# Minibinder design against Pseudomonas aeruginosa exoenzyme S

The target was the TR mART core domain of secreted exoenzyme S from Pseudomonas aeruginosa.

Target sequence: DGLVKRFGADAEKYLGRQPGGIHSDAEVMALGLYTGIHYADLNRALRQGQELDAGQKLIDQGMSAAFEKSGQAEQVVKTFRGTRGGDAFNAVEEGKVGHDDGYLSTSLNPGVARSFGQGTISTVFGRSGIDVSGISNYKNEKEILYNKETDMRVLLSASDEQGVTRRVLEEAALGE

Starting binder: SKKLRKLAKKFKKRLKKSKSGKTRKKYKKLFLKELKILVRKVSKYGVSEESVAQAAYEQFFGD

Backbone model:
Amino acid sequence: DGLVKRFGADAEKYLGRQPGGIHSDAEVMALGLYTGIHYADLNRALRQGQELDAGQKLIDQGMSAAFEKSGQAEQVVKTFRGTRGGDAFNAVEEGKVGHDDGYLSTSLNPGVARSFGQGTISTVFGRSGIDVSGISNYKNEKEILYNKETDMRVLLSASDEQGVTRRVLEEAALGE
Amino acid sequence: SKKLRKLAKKFKKRLKKSKSGKTRKKYKKLFLKELKILVRKVSKYGVSEESVAQAAYEQFFGD
């Protein structure tokens, strides 16, 4: 309800995209809005510790509820992530655990991740990601989304001769 | 880590000099073996060392 009042048709266009799924309309709309244009400002605010505005709070609430409901996949899922520059794991020593304060977008398709990975490219092993490809307008990205503050262990990290940092990450819970 | 970077650089040079598929496959196996040694130094992890080594190989030599 709040998402429809705040975002109108921009939220409503995502309704019905998850037939037979477990997520509520609010959760689907929040995930959809995130995968559209709202991911950038939301993640910036989260990563910088800024107060979320009303719309961002509604998206964040819906996404948090979606992750709480989704739980863990039965099998470990291997995905890939690329960023233009560094990422939150630059400050995390090999073998140690850290997290991104924002939501972590990954792809099942390594080519998609490489297209974003001018500064950093990572392989991510986890079980708590949500497959948002059925909701997103960018279905070719095959996006698997991780909750904000998901703890990841840096298993291996090194820069290549071109200065691109390459990492292998796993959800810390996998080793518990 | 510096060790992973040096290892990847070393094997990249060896692969560029290789002229046969058998020799390249041999270097892939050697590189994976050395990656597994690096993974074992991590005290706690859930995925297999083979999975981590393969992921690292793909990062440096895939596509």

All structures and outcomes here were computed rather than measured, so experiments might tell a different story.

## The loop after helix 2 and contacts along the target's strands

The first candidate combined p.Arg5Lys and p.Lys44Arg, and it scored slightly above the starting design, becoming the running best. Position 5, in binder helix 1, only grazed target Ala158 and Ser159 with either side chain. In the binder loop, Lys44 had lain against target Arg153 and Glu176, with a backbone hydrogen bond to Arg153, whereas Arg44 merely brushed target Leu155 and Glu170. Binder Ser43 took over the bond to Arg153, and binder Tyr45 gained a backbone hydrogen bond to target Glu170 and contact with Ala173. The small benefit may have come from this resettling of the loop.

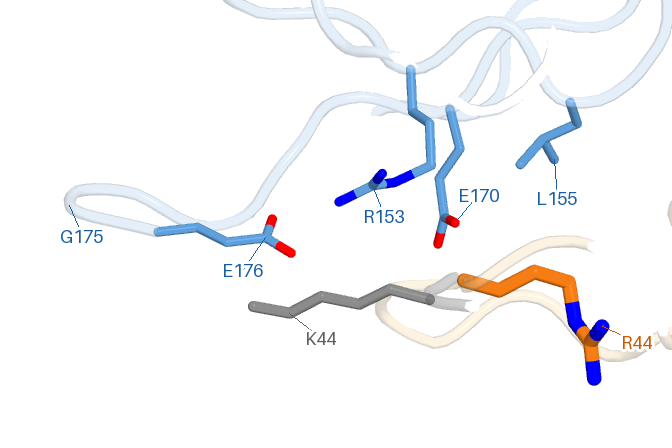
The p.Lys44Arg site with target Arg153, Leu155, Glu170 and Glu176, showing the old side chain in gray, the new in orange and target residues in blue. The close-ups each come from a single predicted structure, whose polar contacts are dashed; the discussion ignores those that don't recur across predictions.

Pairing p.Ser43Trp with p.Ala56Met was predicted to be severely damaging. Binder Ser43 had supplied the loop's backbone bond to target Arg153, while Ala56, in binder helix 3, had lightly touched target Leu156 and Val168. The candidate could not be placed reliably on the target. Both replacements added bulk, making crowding plausible, but neither could be blamed individually.

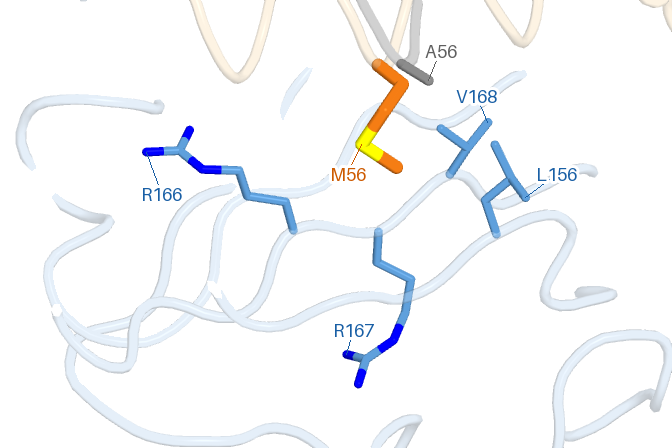
The p.Ala56Met site with target Leu156, Arg166, Arg167 and Val168.

With p.Val47Asn and p.Gln59Glu, the next candidate scored far below the running best. Val47, in the binder loop, had rested against target Phe125 and Glu170. Gln59, in binder helix 3, had fitted against target Ile121, Ser122 and Arg166 and hydrogen-bonded with Thr123, Arg166 and Arg167. No dependable arrangement emerged. A polar asparagine might poorly replace valine against an aromatic ring, although this pair did not separate the effects.

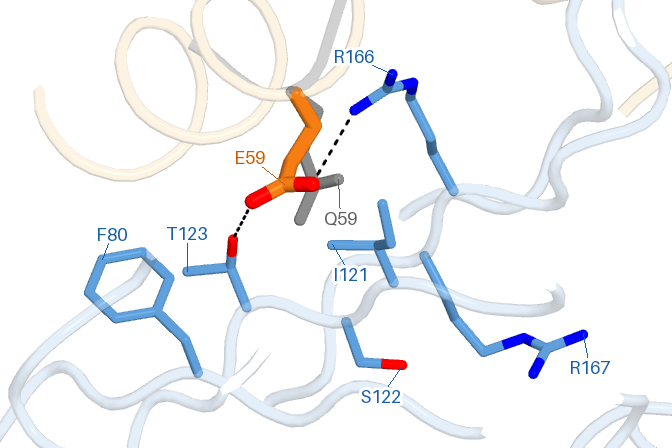
The p.Gln59Glu site with target Ile121, Ser122, Thr123, Arg166 and Arg167.

The combination of p.Val39Ala and p.Arg44Lys was disfavored by the calculation. Shortening Val39 in binder helix 2 removed its hydrophobic contact with target Leu156, and binder Lys44 sat near the similarly positive target Arg153. The backbone bonds from binder Ser43 and Tyr45 also disappeared. A salt bridge gained between binder Lys9 and target Glu161 apparently did not compensate.

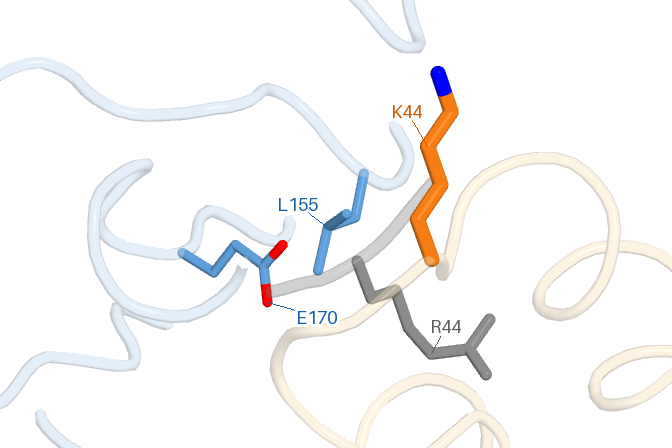
The p.Arg44Lys site with target Leu155 and Glu170.

Together, p.Leu4Asp and p.Gln59Val were expected to hurt greatly. Leu4, in binder helix 1, had covered target Leu156 and Ala158, a nonpolar patch where a carboxylate would probably be costly to bury. Valine at binder position 59 could not reproduce glutamine's side-chain hydrogen bond to target Thr123. Either change might explain why no trustworthy complex was obtained.

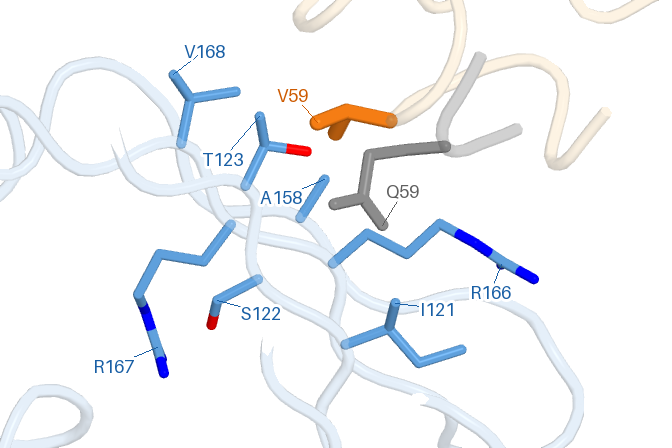
The p.Gln59Val site with target Ile121, Thr123, Arg166 and Val168.

## The helices and their flanking loops

The single substitution p.Ile37Lys was predicted to be tolerated, scoring about level with the running best, and was not kept. Neither side chain at this position in binder helix 2 made lasting contact with the target, which probably left room for a charge. Elsewhere, binder Leu4 reached target Ser157 and binder Tyr45 reached target Arg127, while binder Ser51 left target Phe125.

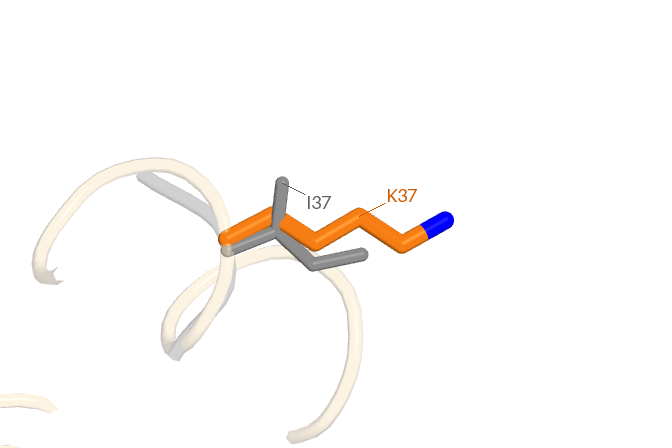
The p.Ile37Lys site, with no target residue near enough to draw.

A candidate carrying p.Ser1His and p.Gln59Lys was strongly disfavored. The backbone of Ser1, at the binder's amino terminus, had hydrogen-bonded to target Glu94 and to the backbone of target Ser157. Lysine in place of binder Gln59 would bring positive charge toward target Arg166. Repulsion there or a disturbed terminus could have contributed, but the new placement was too uncertain to tell.

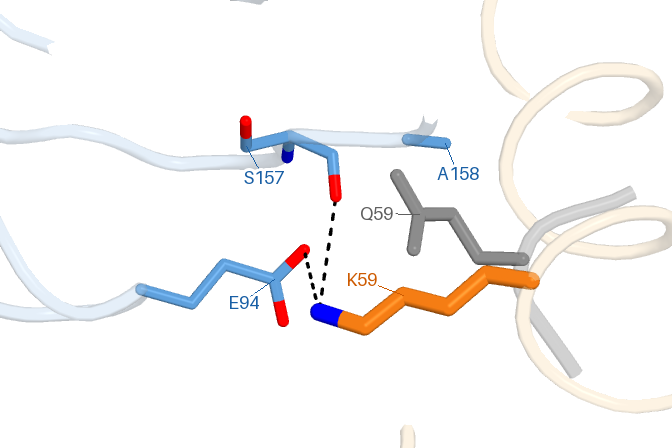
The p.Gln59Lys substitution, with the old binder laid onto the new pose and target Glu94, Ser157 and Ala158 drawn.

The pair p.Tyr45Gly and p.Tyr57Leu was predicted to be advantageous, and both entered the running best. In the binder loop, Tyr45 had bonded to target Glu170 and touched Ala173, whereas Gly45 only skimmed target Leu174 and Gly175. Position 57, in binder helix 3, had no persistent target contact before or after. Binder Ser43 and Gly46 lost their backbone bonds to the target, but binder Val42 gained contact with target Glu94 and Gly95. Glycine's flexibility may have let helix 2 settle better, though a contribution from Leu57 could not be excluded.

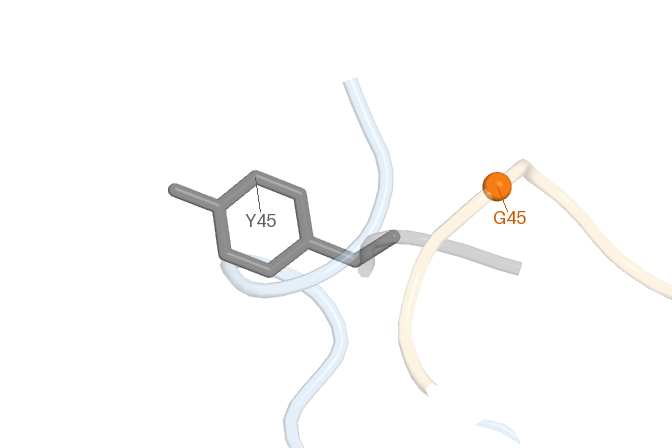
The p.Tyr45Gly site, with the old binder laid onto the new pose and no target residue near enough to draw.

Adding p.Arg44Lys and p.Ala56Leu gave a candidate that scored below the running best. Binder Lys44 leaned on target Arg153, as arginine had, and binder Leu56 turned a glancing contact with target Leu156 and Val168 into fuller packing. However, binder Leu4 and Val39 both lost Leu156, and binder Ser1 lost a hydrogen bond to target Glu94. The larger residue at position 56 may have displaced others from a shared patch, even though binder Val42 now reached it.

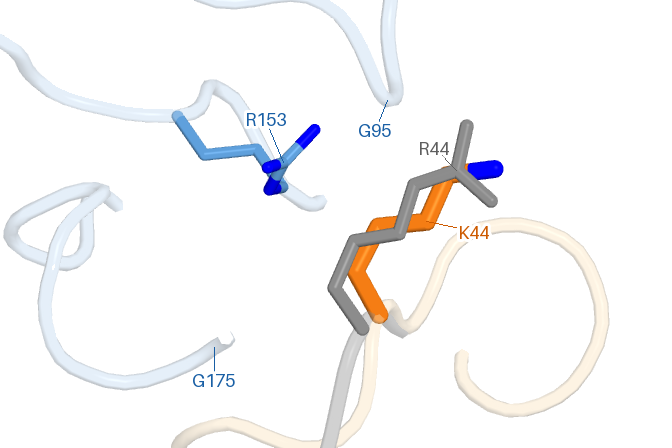
The p.Arg44Lys site with target Gly95, Arg153 and Gly175.

## Helix 3 and the surface around target Arg166

The substitutions p.Val52Tyr and p.Gln59Tyr were together predicted to be highly damaging. Binder Val52 had nestled among target Leu155, Leu156 and Val168, while binder Gln59 had bonded to target Thr123 and Arg166. An aromatic ring may have been too large for either site, but no reliable complex was available to show this.

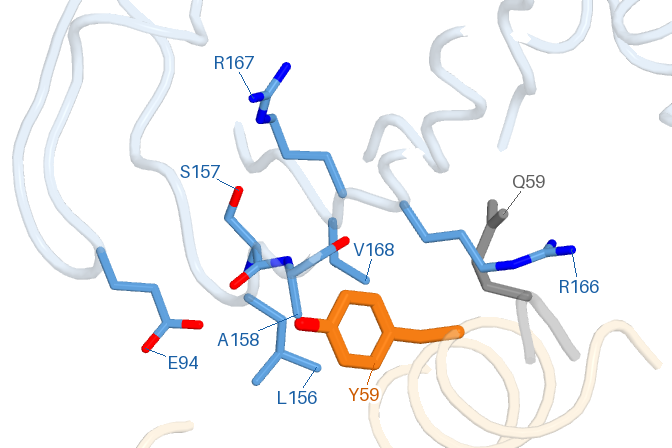
The p.Gln59Tyr substitution, with target Glu94, Leu156, Arg166 and Val168 among the residues drawn.

On its own, p.Gln59Glu scored slightly above the running best and was carried forward. Binder Glu59 kept glutamine's hydrogen bonds to target Thr123 and Arg166, added bonds to the backbones of target Thr123 and Arg167, and reached target Arg114 through its own backbone. Binder Lys9 also regained its salt bridge with target Glu161. A carboxylate of nearly glutamine's shape plausibly suited these backbone donors and nearby arginines. This cast suspicion on p.Val47Asn in the earlier pairing, although the surrounding design had since changed.

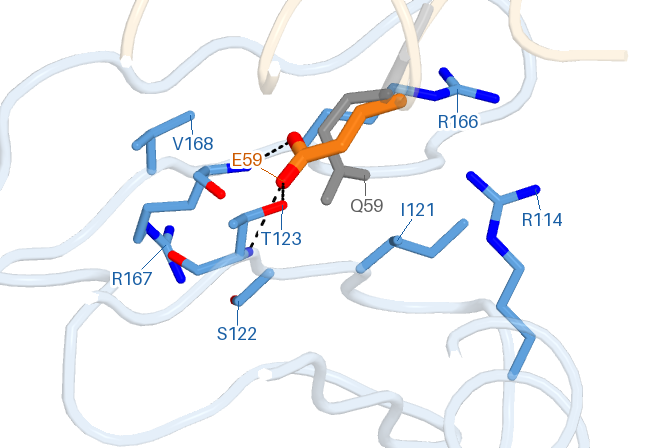
The p.Gln59Glu site with target Arg114, Ile121, Thr123, Arg166 and Arg167.

The reversion p.Glu59Gln, combined with p.Phe60Gln, was expected neither to help nor to hurt, and the running best stayed unchanged. Binder Gln59 retained bonds to target Thr123, Arg166 and Arg167, while binder Gln60 only brushed Arg166, against which the phenyl ring had rested. The binder's Lys9 salt bridge was lost, but binder Ser51 met target Phe125 and binder Gly62 bonded to target Arg114, perhaps offsetting the losses.

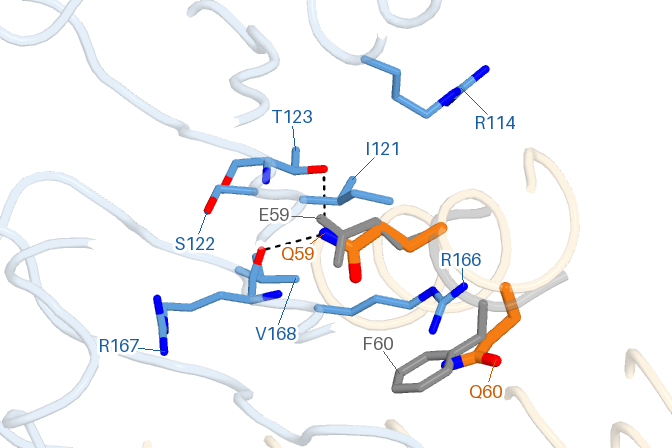
The p.Glu59Gln and p.Phe60Gln sites with target Arg114, Thr123, Arg166 and Arg167.

## Helix contacts from target Glu94 to Arg166

The candidate with p.Lys5Tyr and p.Val42Phe scored far below the running best. Binder Tyr5 kept lysine's contact with target Ser159 and added Asp160. In binder helix 2, Phe42 still met target Glu94 and Gly95 but lost valine's contact with Leu155. Binder Ser1 gave up its backbone bonds to target Glu94 and Ser157, bonding to the latter through its side chain instead, and binder Ala55 left target Val168. These scattered losses suggested that one or both rings had shifted the binder.

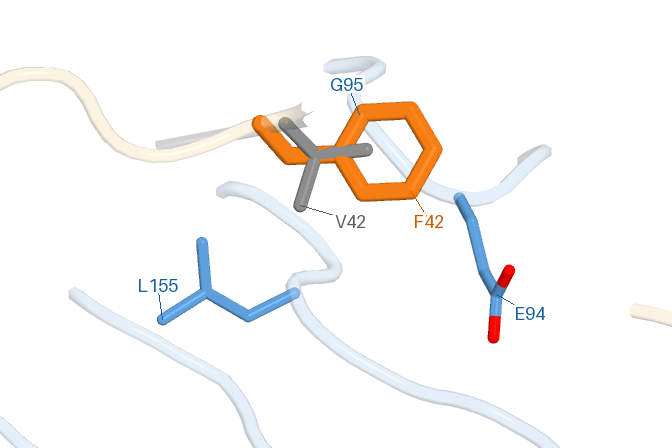
The p.Val42Phe site with target Glu94, Gly95 and Leu155.

Tried alone, p.Phe60Tyr was favored by the calculation and joined the running best. Both rings, near the end of binder helix 3, lay against target Arg166, and binder Ser51 regained contact with target Phe125. Tyrosine's hydroxyl might suit the polar surroundings of an arginine, but no new hydrogen bond appeared, and the contacts did not fully explain the gain.

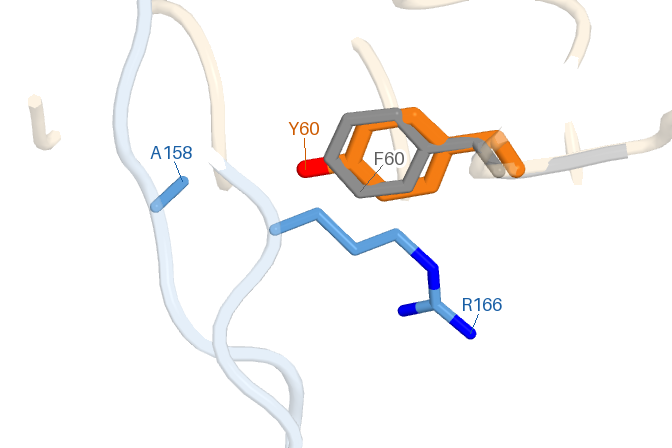
The p.Phe60Tyr site with target Ala158 and Arg166.

## The interface as a whole

The best design overall carried p.Arg5Lys, p.Lys44Arg, p.Tyr45Gly, p.Tyr57Leu, p.Gln59Glu and p.Phe60Tyr. It scored far above the starting design, and its interface was predicted with confidence.

Final binder: SKKLKKLAKKFKKRLKKSKSGKTRKKYKKLFLKELKILVRKVSRGGVSEESVAQAALEEYFGD

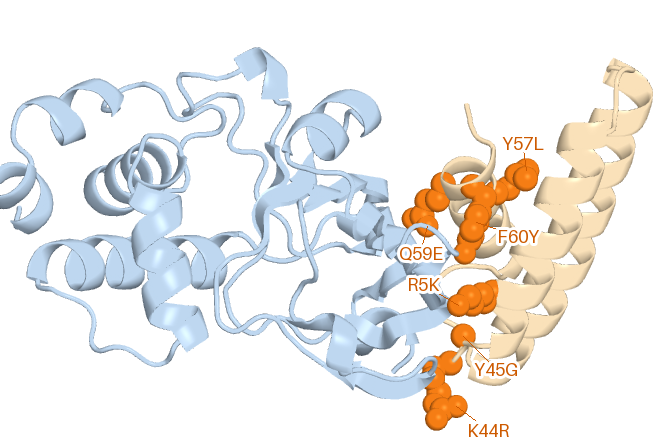
The whole final complex, with the target in pale blue, the binder in pale orange and side chains that differ from the start as orange spheres.

The predictions favored a binder that covered the target's strands with modest hydrophobic side chains. Binder Leu4, Val39, Val42 and Val52 surrounded target Leu155 and Leu156, while binder Val47 and Ala55 met target Phe125. Polar contacts bordered this core, joining binder Ser1 to target Glu94 and Ser157, binder Lys9 to target Glu161, and binder Glu58 to target Lys78.

Near target Thr123 and Arg166, the calculation preferred glutamate slightly over glutamine at binder position 59, and tyrosine over phenylalanine at 60. It also leaned toward Arg44 and Gly45 in the binder loop, though only on the evidence of paired substitutions. The changes to avoid, likewise inferred from pairs, were added bulk at binder positions 5, 42, 43, 52 or 56, polar groups at 4 or 47, a shorter side chain at 39, histidine at 1, and valine, lysine or tyrosine at 59.